Scientist: This site on a CVNH domain-containing protein from Phyllobacteriaceae mixes an exposed strand edge and hydrophobic side chains with many acidic groups. How does a binder cover such a surface without stripping water from charges it cannot pair? We start from a 63-residue minibinder.

Target: MPAAAARFHAARLAGTLAVTTALFWLQAPAALAQDSLDGFRTPSGNIQCAFFDDTSVRCNIADKATPLPPRPKDCELDWGSDFGLDGTSRRGELLCVGDTIRGHYLVLPYGESFRRGSITCRSERTGVTCTNERGAGFALSRKEQRLF

Starting binder: QRREYRYFRVKLRNGRTHIFLSARDLSYRVEGDTLYVYNDDRRYAFDLRDVLYYTFQPVRLSR

This is the structural model for those sequences.
């Protein structure tokens, strides 16, 4: 009767792999590129902004509690709801525009900013403000549209 | 889905900016002292003496 009860399974006690300490060096930064390279919308969607290259922004505001400014005689396109700024602007401007920029943009949360080139836009509960590096821009809300 | 548009800007010397945007038909032609813009079966005309500059470029929008 070969009852060799002396075979210890030493392999069960030596199988600890120290893999956990080497992996913290492989963590990539959590910086995610924004989904939309061409604009954003406010959480309500009332204001939507598109950027054209790194040089200019056009924002549309759909719901305003203010009267439309008088249409200029040379404007045969849409008037009153689209605002523009580029890096050389000395003041934000109301635009004479065809078609709409409204679409399926990434939401810019309140308190956040979106930058493209020399233009920065900030989303707030009260509206959107876009400025260039010269300090020119516009501020849009339901209650007021201001150019500066 | 992103779609290609044509973007045409006309900046007037009086400070006003005209912007044409179309996914279909947008083109321009200078004839004499007149800038013509053709947009979806419509024609617009600018006296070049009133035009500071104009630009024409493709753009992609999420629409």
């Amino acid at each position: 009767m070969p009852a060799a009860a002396a075979r210890f399974h030493a392999a069960r006690l030596a199988g600890t792999l120290a893999v956990t300490t080497a992996l913290f060096w492989l963590q990539a930064p959590a910086a995610l590129a924004q989904d939309s390279l061409d604009g954003f919308r406010t959480p309500s969607g009332n204001i939507q902004c598109a950027f054209f290259d790194d040089t200019s922004v056009r924002c549309n505001i759909a719901d305003k509690a203010t009267p439309l400014p008088p249409r200029p005689k040379d404007c045969e396109l849409d008037w009153g709801s689209d605002f523009g700024l580029d890096g050389t602007s000395r003041r934000g401007e109301l635009l004479c525009v065809g078609d709409t920029i409204r679409g399926h943009y990434l939401v810019l949360p309140y308190g956040e900013s979106f930058r493209r080139g020399s233009i920065t836009c900030r989303s707030e509960r009260t509206g959107v403000t876009c400025t260039n590096e010269r300090g020119a821009g516009f501020a849009l809300s339901r209650k007021e549209q201001r150019l500066f | 889905q992103r779609r290609e548009y044509r973007y045409f800007r006309v900046k007037l010397r009086n400070g006003r900016t005209h912007i044409f945007l179309s996914a279909r038909d947008l083109s321009y032609r200078v004839e004499g002292d007149t800038l013509y813009v053709y947009n979806d079966d419509r024609r617009y005309a600018f006296d070049l003496r009133d035009v500071l500059y104009y630009t024409f470029q493709p753009v992609r929008l999420s629409r």

Colleague: It needs backbone hydrogen bonds, packing and charge pairing to fit together. All structures and outcomes here are computed predictions, with no experiment to confirm them. Each design is made from and compared with the best so far, which we call the template.

Scientist: What does R9H/H18L do to the starting binder?

Colleague: It is expected to hurt badly. In the template, R9 on binder strand 1 hydrogen-bonds to target S56, while H18 on strand 2 bonds to the backbone of target D74 and rests against D74 and C96. Histidine is shorter than arginine, and leucine's side chain cannot hydrogen-bond, so either edit could cost a polar contact. The design has no reliable placement on the target to show which.

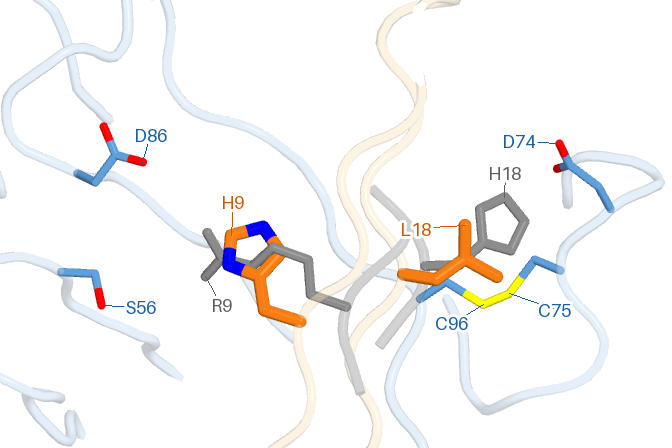
R9H/H18L near target S56, D74 and C96, with old side chains gray, new ones orange and target residues blue. Here and below, any dashes link polar atoms that lie close in one sampled model; some don't hold up in repeat predictions, and the text doesn't count them.

Scientist: And R9M/L12Y?

Colleague: This pair is also expected to hurt greatly, leaving the binding geometry uncertain. Methionine cannot reproduce the bond from binder R9 to target S56, and tyrosine adds bulk where L12, also on strand 1, meets target D74. Both designs replacing R9 fare poorly, but neither isolates it.

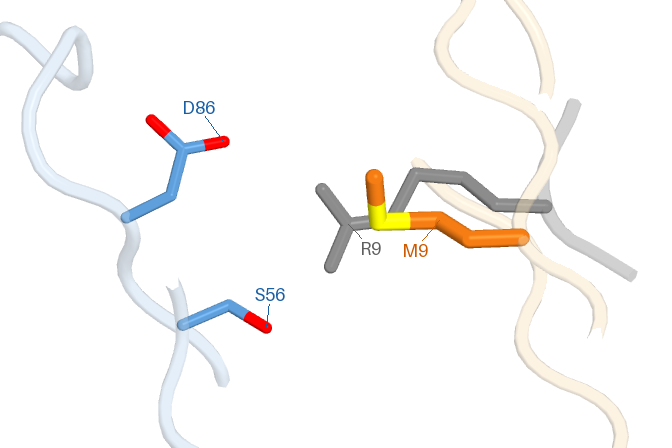
R9M beside target S56 and D86.

Scientist: How does K11L/T17L fare?

Colleague: It is expected to hurt. Binder K11 forms a salt bridge with target E93, and binder T17 hydrogen-bonds to the same residue while touching target L95. No dependable pose emerges, but two leucines would plausibly leave that carboxylate without its polar partners.

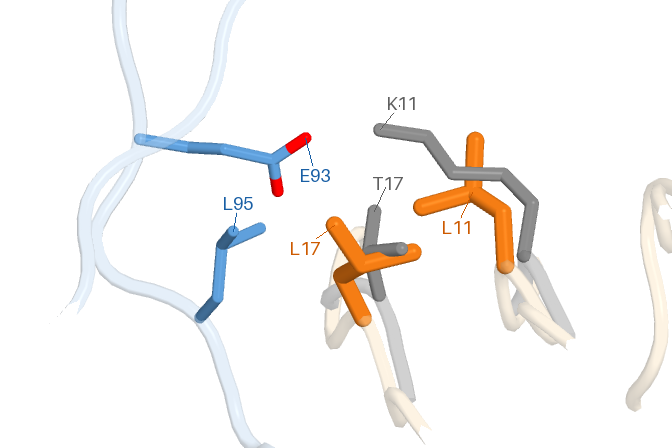
K11L/T17L overlaid on the template's pose, with target E93 and L95.

Scientist: What about Y5E/L21F?

Colleague: Those edits are expected to hurt a great deal. Binder Y5 only grazes target D99, and binder L21 lightly brushes target R58 and the stretch from G98 to I101. Glutamate might repel the aspartate, or phenylalanine might crowd the site, though the design's position is too uncertain to tell.

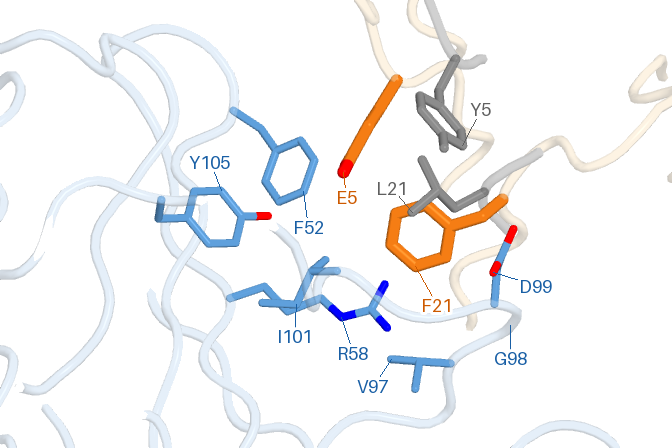
Y5E/L21F overlaid on the template's pose, near target R58, G98, D99 and I101.

Scientist: What happens with I19E/A45E?

Colleague: Together they are expected to hurt. Binder I19 lies against target L95 and pairs its backbone with target C96 and G98, whereas A45 on binder strand 5 has no lasting contact. Without a credible pose, the cost cannot be assigned to either new negative charge.

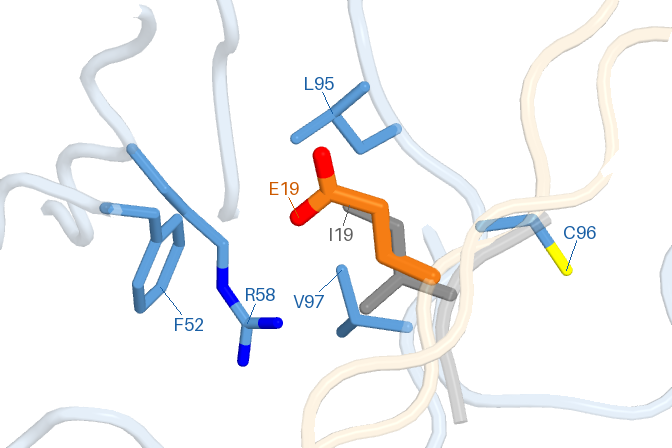
I19E among target F52, R58, L95 and C96.

Scientist: And Y44N alone?

Colleague: That edit is expected to hurt. Y44, on binder strand 5, lays its ring against target E76 and L77. The design cannot be placed with confidence, but asparagine is probably too small and polar to cover that loop.

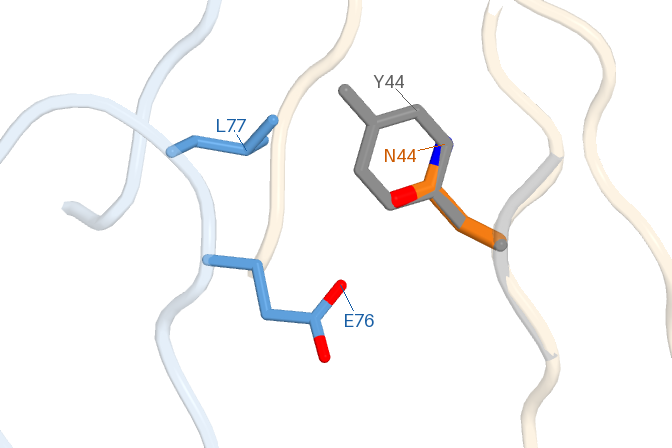
Y44N overlaid on the template's pose, beside target E76 and L77.

Scientist: What comes of Y7F/R63K?

Colleague: The combination is expected to hurt, and its placement is unresolved. In the template, Y7 on strand 1 touches target F52, while the terminal R63 pairs with target D99 and hydrogen-bonds to the backbone of target T100. Lysine keeps the charge but may not serve both partners as arginine's broad tip does. The two effects are not separated, however.

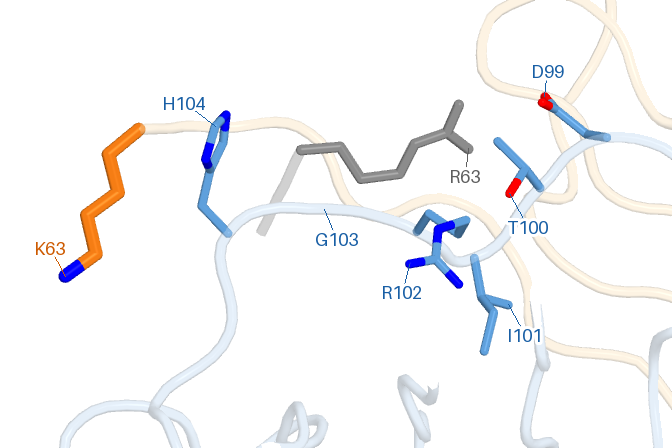
R63K overlaid on the template's pose, along the target loop from D99 to H104.

Scientist: What does Q57M do?

Colleague: It is expected to help. On binder strand 6, glutamine's hydrogen bond to target D53 gives way to methionine packing against both D53 and F52. A flexible nonpolar chain seems to suit that aromatic neighbour better. Binder R2 also gains a salt bridge with target D38. This design becomes the template.

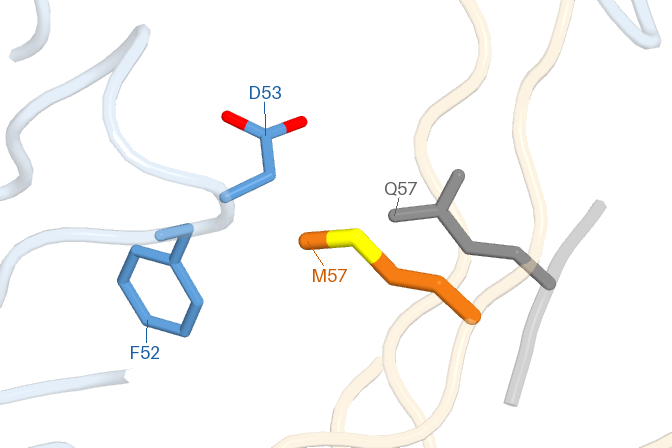
Q57M beside target F52 and D53.

Scientist: How about Y7F/I19E on that template?

Colleague: This pairing is expected to help, and both edits carry forward. Binder F7 still meets target F52 without the hydroxyl. Binder E19 keeps the backbone pairing with target C96 and G98, but trades packing against L95 for a salt bridge with target R58. The backbone of binder S62 also regains a bond to target D38. The new bridge is a plausible cause, though it is not isolated. Both edits appear earlier in poorer designs, so their companion edits or the template evidently matter.

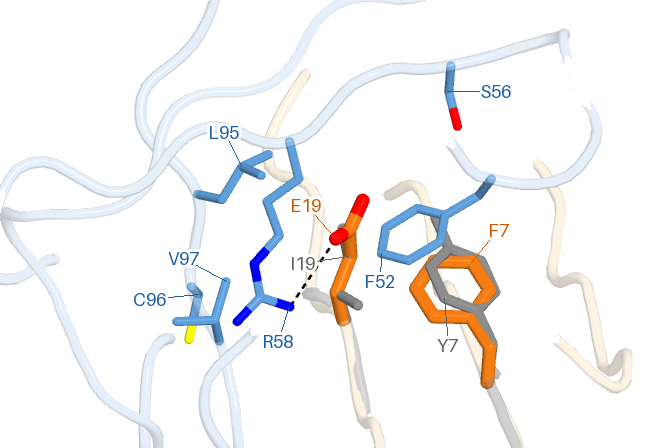
Y7F/I19E with target F52, R58, L95 and C96.

Scientist: And D25K/N39F?

Colleague: These are expected to help, giving a new template. Neither original residue has a steady target contact, and K25, in a binder loop, still has none. F39 on strand 4 now rests against target G98, and binder L21 gains a backbone hydrogen bond to that glycine. The ring may support longer strand pairing, although the charge reversal could also suit this acidic surface from a distance.

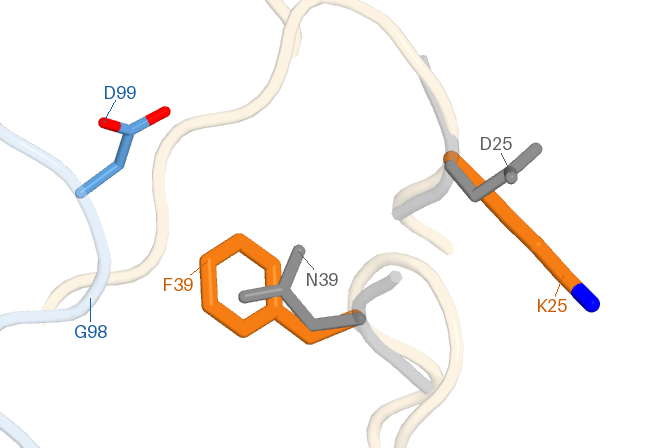
D25K/N39F with target G98 and D99.

Scientist: What is the effect of T17K/L61F?

Colleague: It is expected to hurt. Binder K17 keeps its contacts with target L95 and C96, but swaps threonine's bond to E93 for a salt bridge with target D86. On binder strand 6, F61 reaches target L37, whereas leucine makes only glancing contacts. Meanwhile binder K11 loses target E93, H18 loses its bond to target D74, and M57 loses target D53. The new contacts apparently fail to repay those losses.

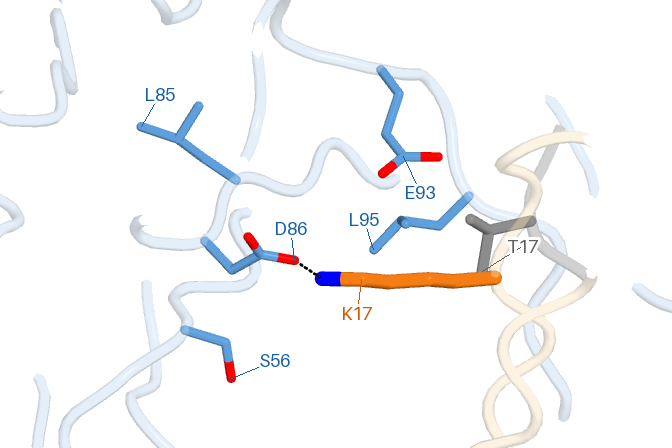
T17K among target D86, E93 and L95.

Scientist: What about K11R/R60Y?

Colleague: That design is expected to hurt. Binder R11 bridges to target D86 as well as E93, and binder position 60 only skims target D38 with either side chain. The binder shifts, however, and its S62 loses contact with target Y105. An extra salt bridge need not improve the overall fit.

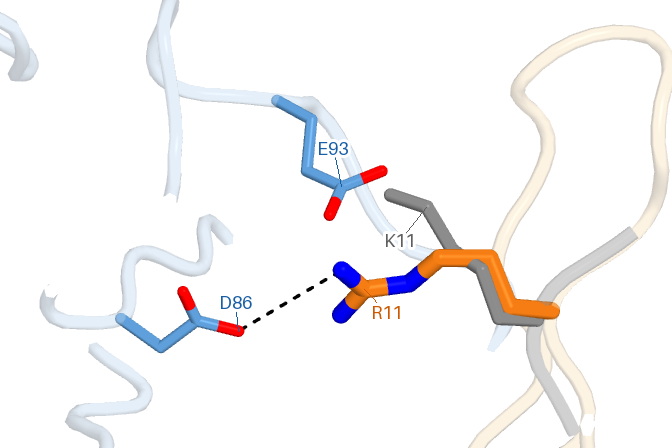
K11R with target D86 and E93.

Scientist: How does H18I/P58I compare?

Colleague: It is expected to hurt severely, with no trustworthy pose. Isoleucine cannot make the bond from binder H18 to the backbone of target D74. Binder P58 has no steady contact, but proline restricts the backbone and might help position strand 6. Either edit could be responsible.

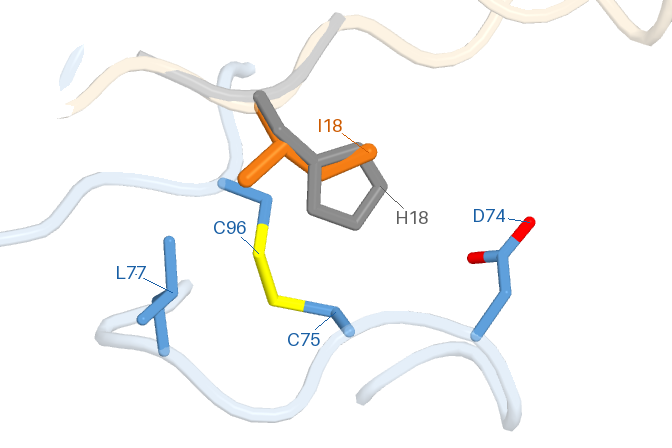
H18I overlaid on the template's pose, near target D74, L77 and C96.

Scientist: And K11R by itself?

Colleague: Alone, it is expected to hurt sharply. The arginine pairs with target D86 and gives up E93, lysine's partner. Since the charge is unchanged, lysine's length and shape probably matter here.

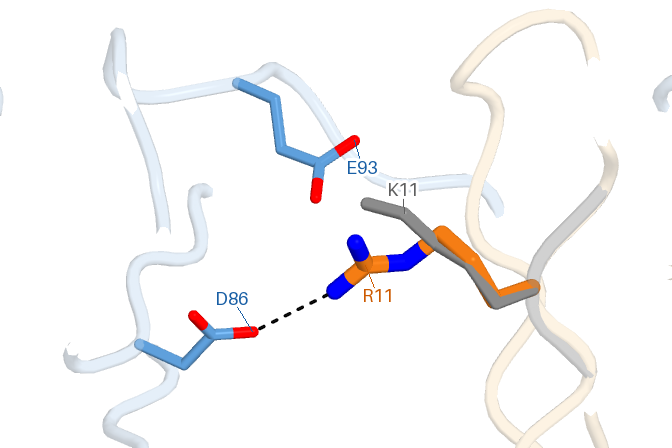
K11R near target D86 and E93, with the old binder overlaid on the new pose.

Scientist: What does K11R/H18I give?

Colleague: It is expected to hurt. Here binder R11 keeps target E93, and binder I18 lies against target L77 and C96 without histidine's hydrogen bond. Binder L12 and F39 gain contacts with target D74 and L77, respectively, but the binder's tail loses its packing against target Y105 and I101. So designs with arginine at position 11 fall behind whichever acid it reaches.

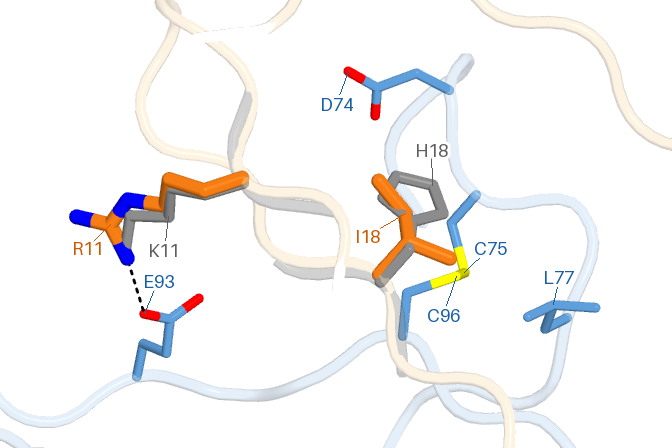
K11R/H18I with target D74, L77, E93 and C96.

Scientist: And H18I/R60Y?

Colleague: That is expected to make little difference, so the template stays. Binder I18 keeps touching target C96 and loses D74, which binder L12 now contacts, perhaps in compensation. Binder Y60, like the arginine, hardly meets target D38. Isoleucine can thus be tolerated at position 18, which suggests that P58I, alone or in combination, drives the earlier large loss.

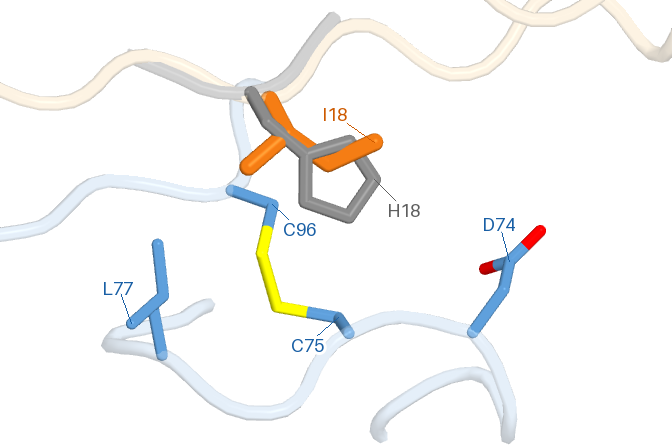
H18I beside target D74, L77 and C96.

Scientist: Which design is best overall?

Colleague: The one carrying Y7F/I19E/D25K/N39F/Q57M, edits that together are expected to help greatly relative to the start.

Its sequence is: QRREYRFFRVKLRNGRTHEFLSARKLSYRVEGDTLYVYFDDRRYAFDLRDVLYYTFMPVRLSR

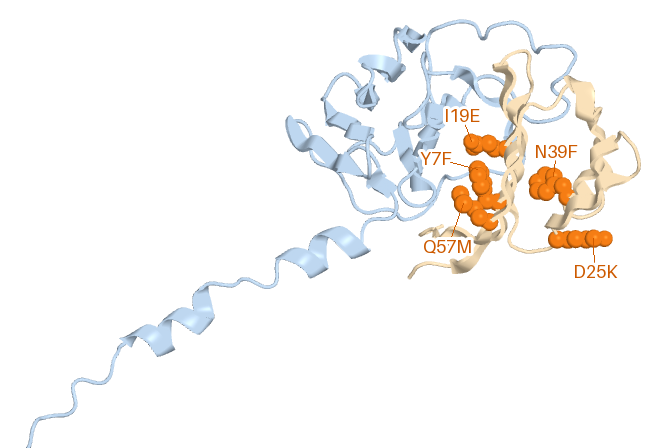
The whole final complex, with the target pale blue, the binder pale orange and side chains that differ from the start as orange spheres.

Scientist: So what does this target want from a binder?

Colleague: The predictions favor a strand whose backbone, at binder positions 17, 19 and 21, pairs with target C96 and G98. Around it they favor well-placed polar partners: binder K11 and T17 for target E93, E19 for target R58, R9 for target S56, N14 and R16 for target D74, and R63 for target D99. Hydrophobic and aromatic side chains complete the modelled interface, with binder F7, M57 and V59 on target F52, F20 and Y44 on target L77, and F39 on target G98.

Single edits support lysine at 11, tyrosine at 44 and methionine at 57; the rest is inferred from paired edits or contacts alone. The predictions argue against arginine at 11 and asparagine at 44 and, less certainly, against replacing binder R9, T17, P58 or R63. Even on this acidic surface, they favor a charge that fits its partner over simply adding salt bridges.